# Redesigning a minibinder for an FMN-binding domain

The target is an FMN-binding domain-containing protein from Actinomycetes: MIDGATEDTRYGPVQVEVTFAGKKITAVKTLQSPTGDGRSVQINDYALPILAQEALASQSASIDTVSGATYTSDGYTQSLQSAIDQL

The starting design is a 71-residue minibinder: SNEGKSRREAEKEIKAAFKELEELLKKNGESESFARDMRDAGRRLARLWRKGHISIRQFRILFRRVIKFAQ

Modelled complex:
């Protein structure tokens, strides 16, 4: 498992942990997500799973932002890319 | 044939999920941009299912989160 960099966003930190089998991504777990208010928590609830499944599908950090969750999505993809770069 | 039976049931469930979402968006009088965002999230989940990246059970769980956020 490789922890990505903690990415600071205007709504709080975002960080992922990536599990690899060889060069293949087998899981993406969110270690930190913005918790500054209830709306951020609600947005993360639907957005983080979509981002995780799309990262697995594409085997990359080149995934689209989830509409309505731009800051979380940007932090997520940056942290994901940093973990991939450490492989 | 029997290979298509599970797929037809999954497609029916997905169609019903989108119908539920549309009724919720209409009931709440949401802005066009919010409605577009929620539909986009739902369509991405359906695409993941159609491409074989998630099961119908995973689709159901994740789509429920979209519904919850739209409530």
């Amino acid at each position: 498992m490789i922890d990505g960099a903690t990415e600071d966003t205007r709504y709080g930190p975002v960080q992922v942990e990536v599990t690899f089998a060889g060069k293949k991504i087998t899981a993406v777990k969110t270690l930190q997500s913005p918790t500054g208010d209830g709306r951020s928590v609600q947005i993360n609830d639907y957005a983080l799973p979509i981002l995780a499944q799309e990262a697995l599908a594409s085997q990359s950090a080149s995934i689209d932002t989830v509409s309505g969750a731009t800051y979380t999505s940007d932090g997520y993809t940056q942290s994901l890319q940093s973990a991939i770069d450490q492989l | 044939s029997n290979e298509g039976k599970s797929r037809r049931e999954a497609e029916k469930e997905i169609k019903a999920a989108f119908k539920e979402l549309e009724e919720l968006l209409k009931k709440n009088g949401e802005s066009e941009s919010f409605a577009r965002d929620m539909r986009d999230a739902g369509r991405r989940l359906a695409r993941l299912w159609r491409k074989g990246h998630i099961s119908i059970r995973q689709f159901r769980i994740l789509f429920r989160r979209v519904i919850k956020f739209a409530q």

The binder lays its second and third helices against a target helix and a nearby loop. Its M38, A41, V66 and F69 gather around the target's Y46, while its D37, D40 and R44 reach the target loop spanning D64 to S67.

All structures and binding effects here come from computation, not experiment. Each design is compared with its parent, the best design so far.

## L to E at position 48

The binder's L48, on helix 2, rests against the target's Q53 and E54. How does glutamate alter recognition? Predicted recognition worsens sharply, and no reliable pose emerges. A negative charge beside E54 is probably repelled.

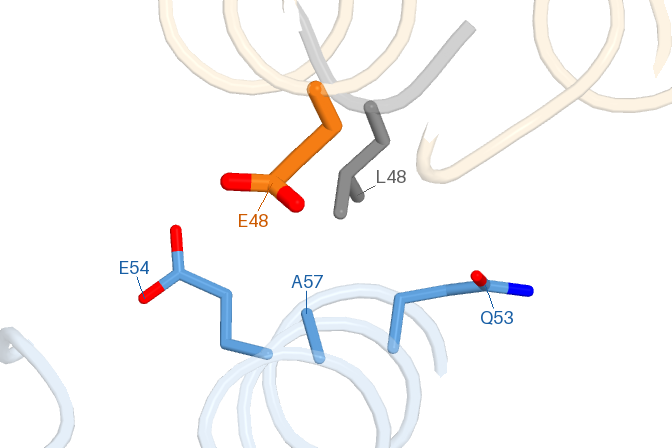
L to E at position 48 near Q53, E54 and A57, with the old side chain gray, the new one orange and target residues blue. These views use one predicted model apiece and draw its polar contacts as dashes; only those that persist from model to model count as bonds in the text.

## A to R at position 41

The binder's A41, also on helix 2, touches the target's Y46. How is binding affected by arginine? Very negatively, in the prediction, with no dependable placement. This largely nonpolar spot likely accommodates a charge poorly.

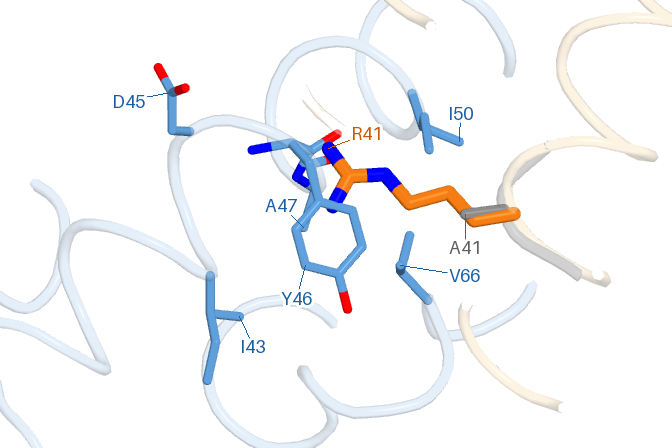
A to R at position 41, overlaid on the parent's pose near Y46, I50 and V66.

## H to V at position 53

The binder's H53 sits in a loop, against the target's A57. Does valine leave binding unchanged? No, predicted binding goes down. Valine keeps A57 and adds the target's Q53, so the contacts don't explain the loss.

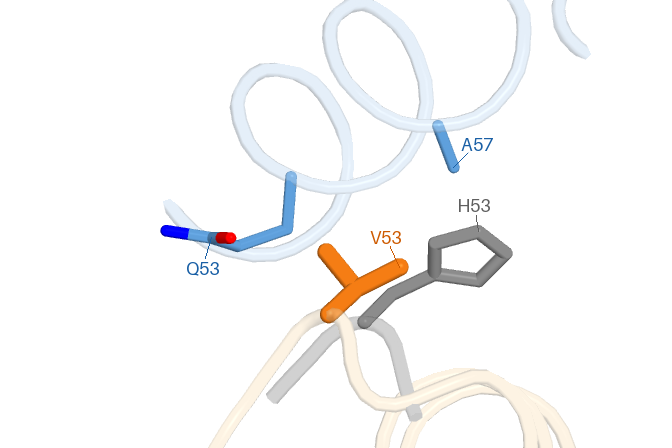
H to V at position 53, beside the target's Q53 and A57.

## H to L at position 53, R to I at 65, V to F at 66

The binder's H53 touches A57. On helix 3, its R65 hydrogen-bonds to the target's D45 backbone and lies against D45, Y46 and P49, while its V66 meets Y46. How does this variant compare with the parent? It is predicted to bind far more weakly and has no convincing pose. Losing the hydrogen bond or crowding Y46 could contribute, but the substitutions cannot be separated.

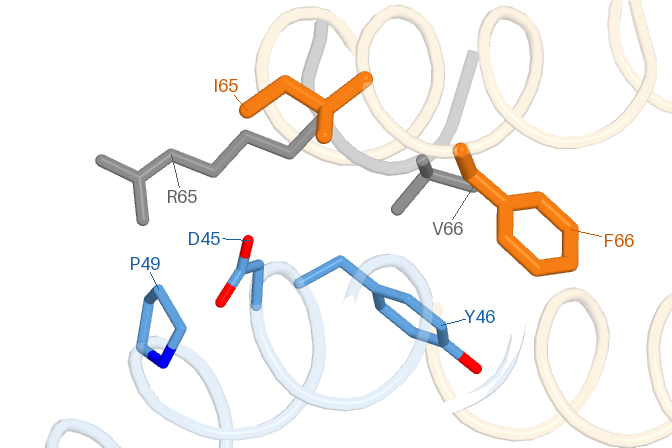
R to I at position 65 and V to F at 66, near D45, Y46 and P49.

## R to L at position 44

The binder's R44, on helix 2, forms a salt bridge with the target's E54, hydrogen-bonds to the D64 and T65 backbone, and touches the target's V66. Is leucine better, worse or equivalent? Worse, by prediction, and the pose becomes uncertain. Leucine's side chain cannot donate hydrogen bonds, which probably matters here.

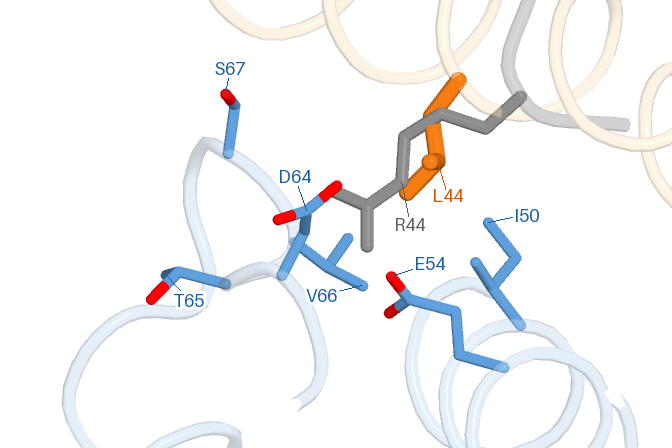
R to L at position 44, near the target's E54, D64, T65 and V66.

## A to L at position 41, R to H at 44, R to Y at 65

The binder's A41 touches Y46, its R44 links E54 to the target loop, and its R65 holds the D45 backbone. How do these substitutions alter recognition? Modelled recognition worsens greatly, without a trustworthy pose. Replacing both arginines may strip polar anchors from both helices, though no one substitution can be blamed.

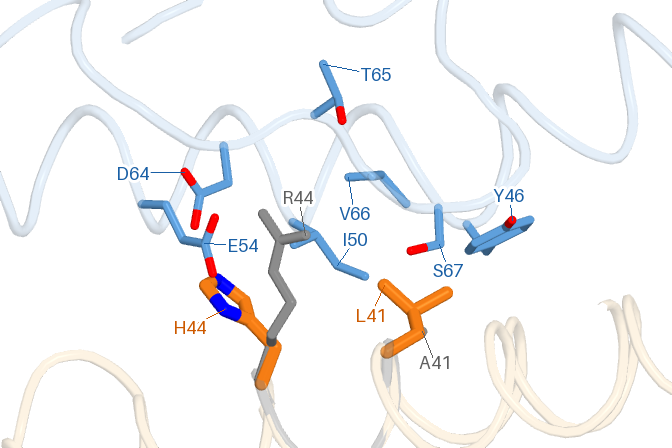
A to L at position 41 and R to H at 44, overlaid on the parent's pose near Y46, I50 and E54.

## K to D at position 68

The binder's K68, on helix 3, makes no lasting target contact. How is binding affected by reversing its charge? It isn't, really, in the prediction. Aspartate also stays clear of the target, which likely explains the tolerance. The binder's R47 gains a salt bridge with E54, but the parent stays.

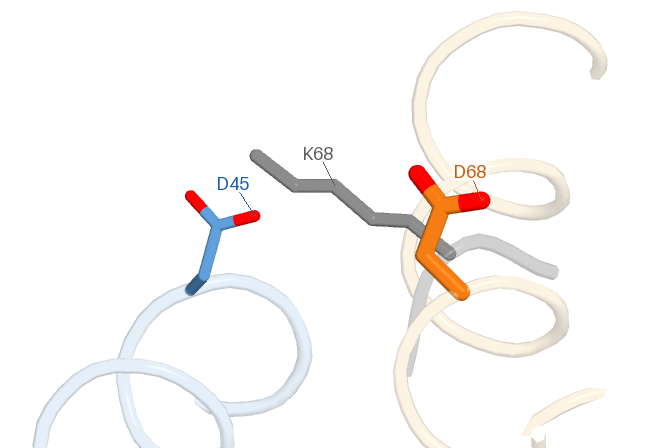
K to D at position 68, shown with the target's D45.

## L to Y at position 48, H to W at 53, V to L at 66

The binder's L48 meets Q53 and E54, its H53 meets A57, and its V66 meets Y46. Do larger side chains leave binding unchanged? No, computed binding goes down. Y48 touches I50 and hydrogen-bonds to E54, W53 touches E54 and A57, and L66 keeps Y46. These plausible contacts do not account for the decline.

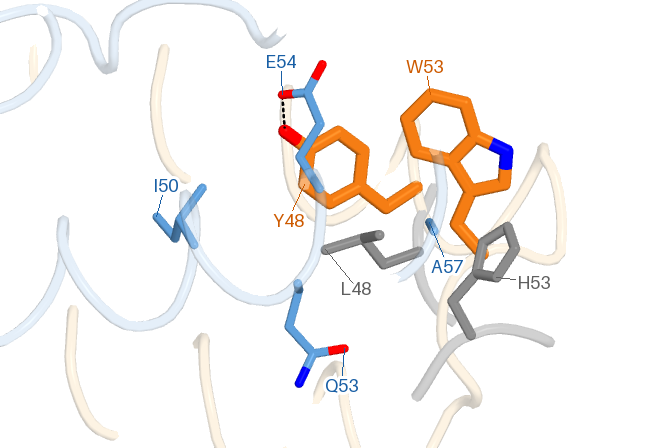
L to Y at position 48 and H to W at 53, near I50, Q53, E54 and A57.

## A to S at position 41

The binder's A41 presents a methyl group to the target's Y46. How does the serine variant compare? It is expected to bind more weakly, and its placement is unreliable. Serine is barely larger, so polarity or its lower helix propensity is a likelier cause than size.

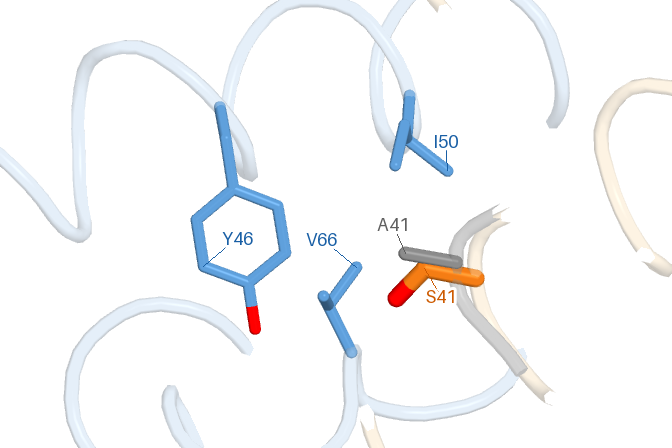
A to S at position 41, near the target's Y46, I50 and V66.

## A to L at position 41

The binder's A41 again starts against Y46. Is leucine alone better, worse or equivalent? Better, by prediction, and this becomes the parent. L41 trades Y46 for the target's I43, A47 and I50, probably filling nonpolar space that alanine cannot reach. Elsewhere, the binder's E30 gains a salt bridge with R39 and its D37 bonds to the G68 backbone, while its M38 leaves Y46.

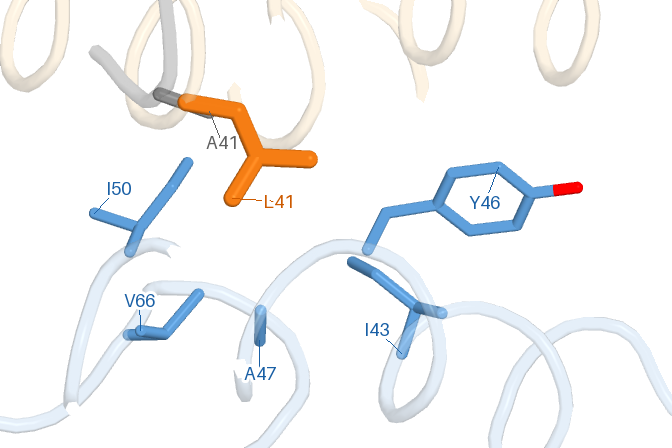
A to L at position 41, among the target's I43, Y46, A47 and I50.

## L to A at position 41, R to Q at 44, I to E at 61

The binder's L41 touches I43, A47 and I50, its R44 bonds to E54 and the target loop, and its I61, on helix 3, has no stable target contact. How do these substitutions alter recognition? Predicted recognition improves, and all three carry forward.

A41 returns to Y46, and E61 stays off the target. Q44 lies against I50 and hydrogen-bonds to E54 and the T65 backbone, suggesting that a neutral amide can fill arginine's polar role. The E30 salt bridge disappears. Which substitution drives the gain is unresolved.

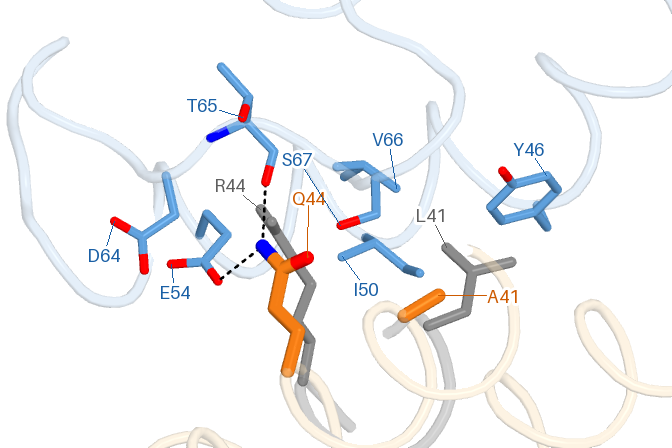
R to Q at position 44 and L to A at 41, near Y46, I50, E54 and T65.

## F to T at position 69

The binder's F69, on helix 3, lies against the target's Q42, I43 and Y46. How is binding affected by threonine? Positively, in the prediction, making this the new parent. T69 still touches Q42 and Y46 and adds a hydrogen bond to the Q42 backbone. The binder's D37 and D40 gain hydrogen bonds to the target loop, so the smaller side chain may let the whole binder seat better.

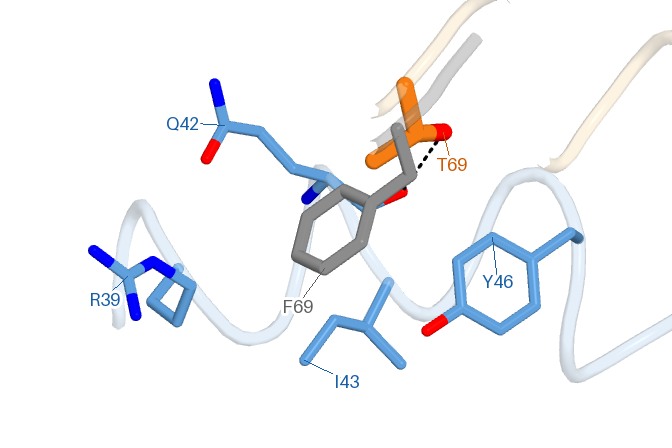
F to T at position 69, near the target's Q42, I43 and Y46.

## D to E at position 37, L to M at 48, R to Q at 65

The binder's D37, on helix 2, hydrogen-bonds to S67 and the G68 backbone. Its L48 touches E54, and its R65 bonds to the D45 backbone. Do these substitutions leave binding unchanged? No, predicted binding drops steeply. E37 keeps its hydrogen bonds and M48 touches Q53 and E54, but Q65 loses D45 and P49, and the binder's D40 releases S67. Those losses may be responsible, though no substitution is isolated.

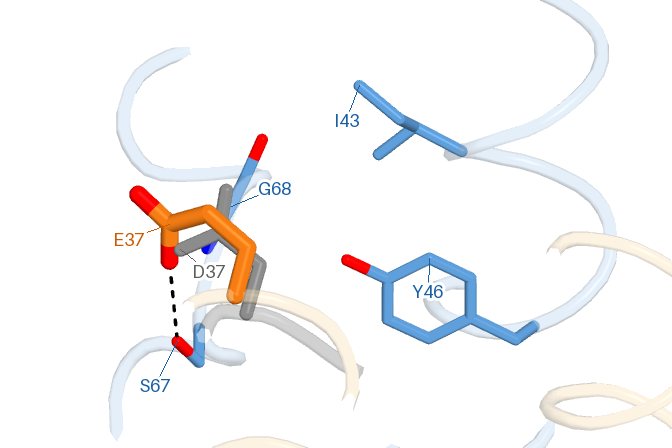
D to E at position 37, near the target's S67 and G68.

## L to M at position 45

The binder's L45, on helix 2, rests on the target's I50. How does the methionine variant compare? It is predicted to bind about as the parent does and is not kept. M45 also meets I50, suggesting that either nonpolar side chain serves.

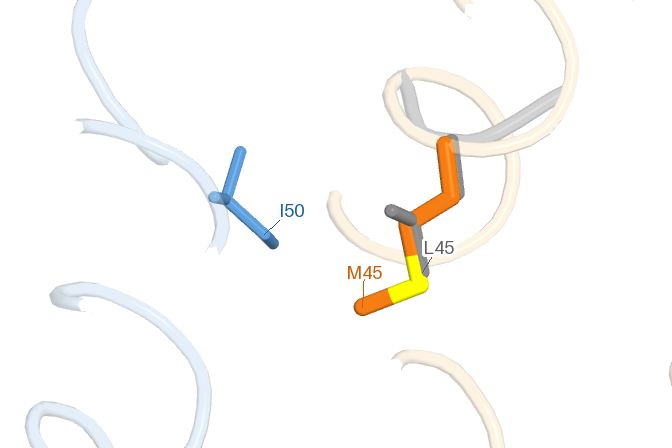
L to M at position 45, beside the target's I50.

## V to E at position 66

The binder's V66 sits against the target's Y46. Is glutamate better, worse or equivalent? Far worse, by prediction, with no credible pose. Burying a carboxylate against this nonpolar patch is probably costly.

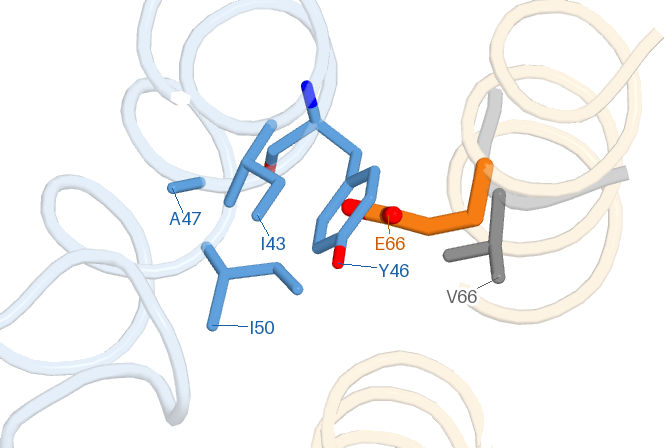
V to E at position 66, overlaid on the parent's pose near I43, Y46 and I50.

## D to L at position 37, A to R at 41, R to K at 65

The binder's D37 bonds to S67 and G68, its A41 touches Y46, and its R65 holds the D45 backbone. How do these substitutions alter recognition? Modelled recognition worsens greatly, and the pose shifts. L37 touches S67 without hydrogen bonding, R41 bonds to Y46 and the S67 backbone, and K65 adds a salt bridge with D45. Arginine at 41 also fares badly alone, making it a suspect, as are the lost D37 bonds.

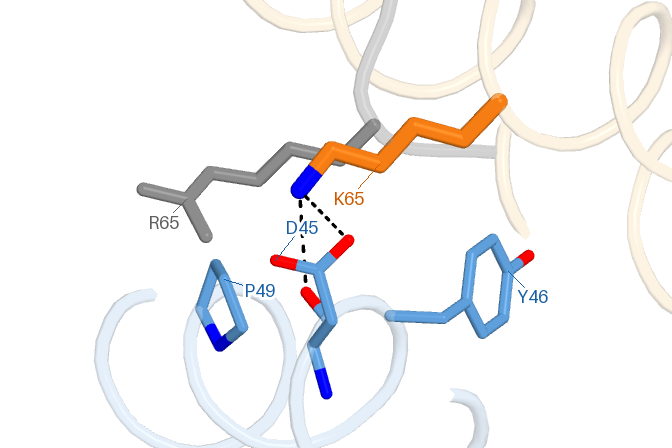
R to K at position 65, near the target's D45, Y46 and P49.

## The final design

The best design carries R to Q at position 44, I to E at 61 and F to T at 69: SNEGKSRREAEKEIKAAFKELEELLKKNGESESFARDMRDAGRQLARLWRKGHISIRQFRELFRRVIKTAQ

It is predicted to bind far better than the starting design, with a confidently modelled interface.

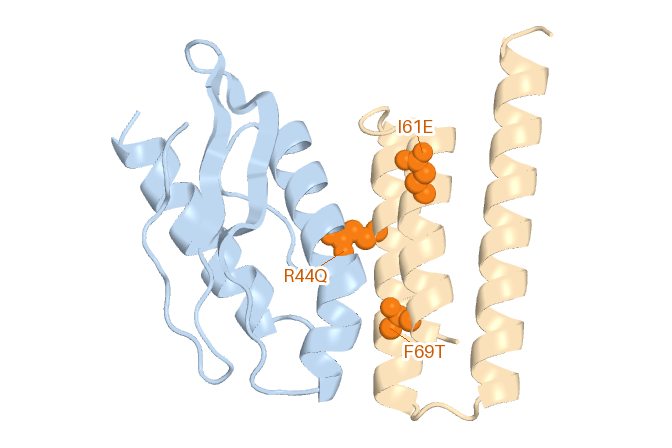
The final complex, with the target pale blue, the binder pale orange and side chains that differ from the start as orange spheres.

## What this target wants

The predictions favor nonpolar side chains around the target's Y46, P49 and I50, supplied by binder positions 38, 41, 45, 62 and 66. Alanine or leucine suits 41, leucine or methionine suits 45, and valine suits 66.

Around that patch, they favor hydrogen bonding: glutamine or arginine at 44 for E54 and T65, and threonine at 69 for Q42. The best design also keeps aspartates at 37 and 40 for S67, and arginine at 65 for D45, though these are never changed alone.

The predictions disfavor serine or arginine at 41, leucine at 44, valine in place of histidine at 53, and glutamate at 48 or 66. Extra contacts alone do not guarantee better predicted binding.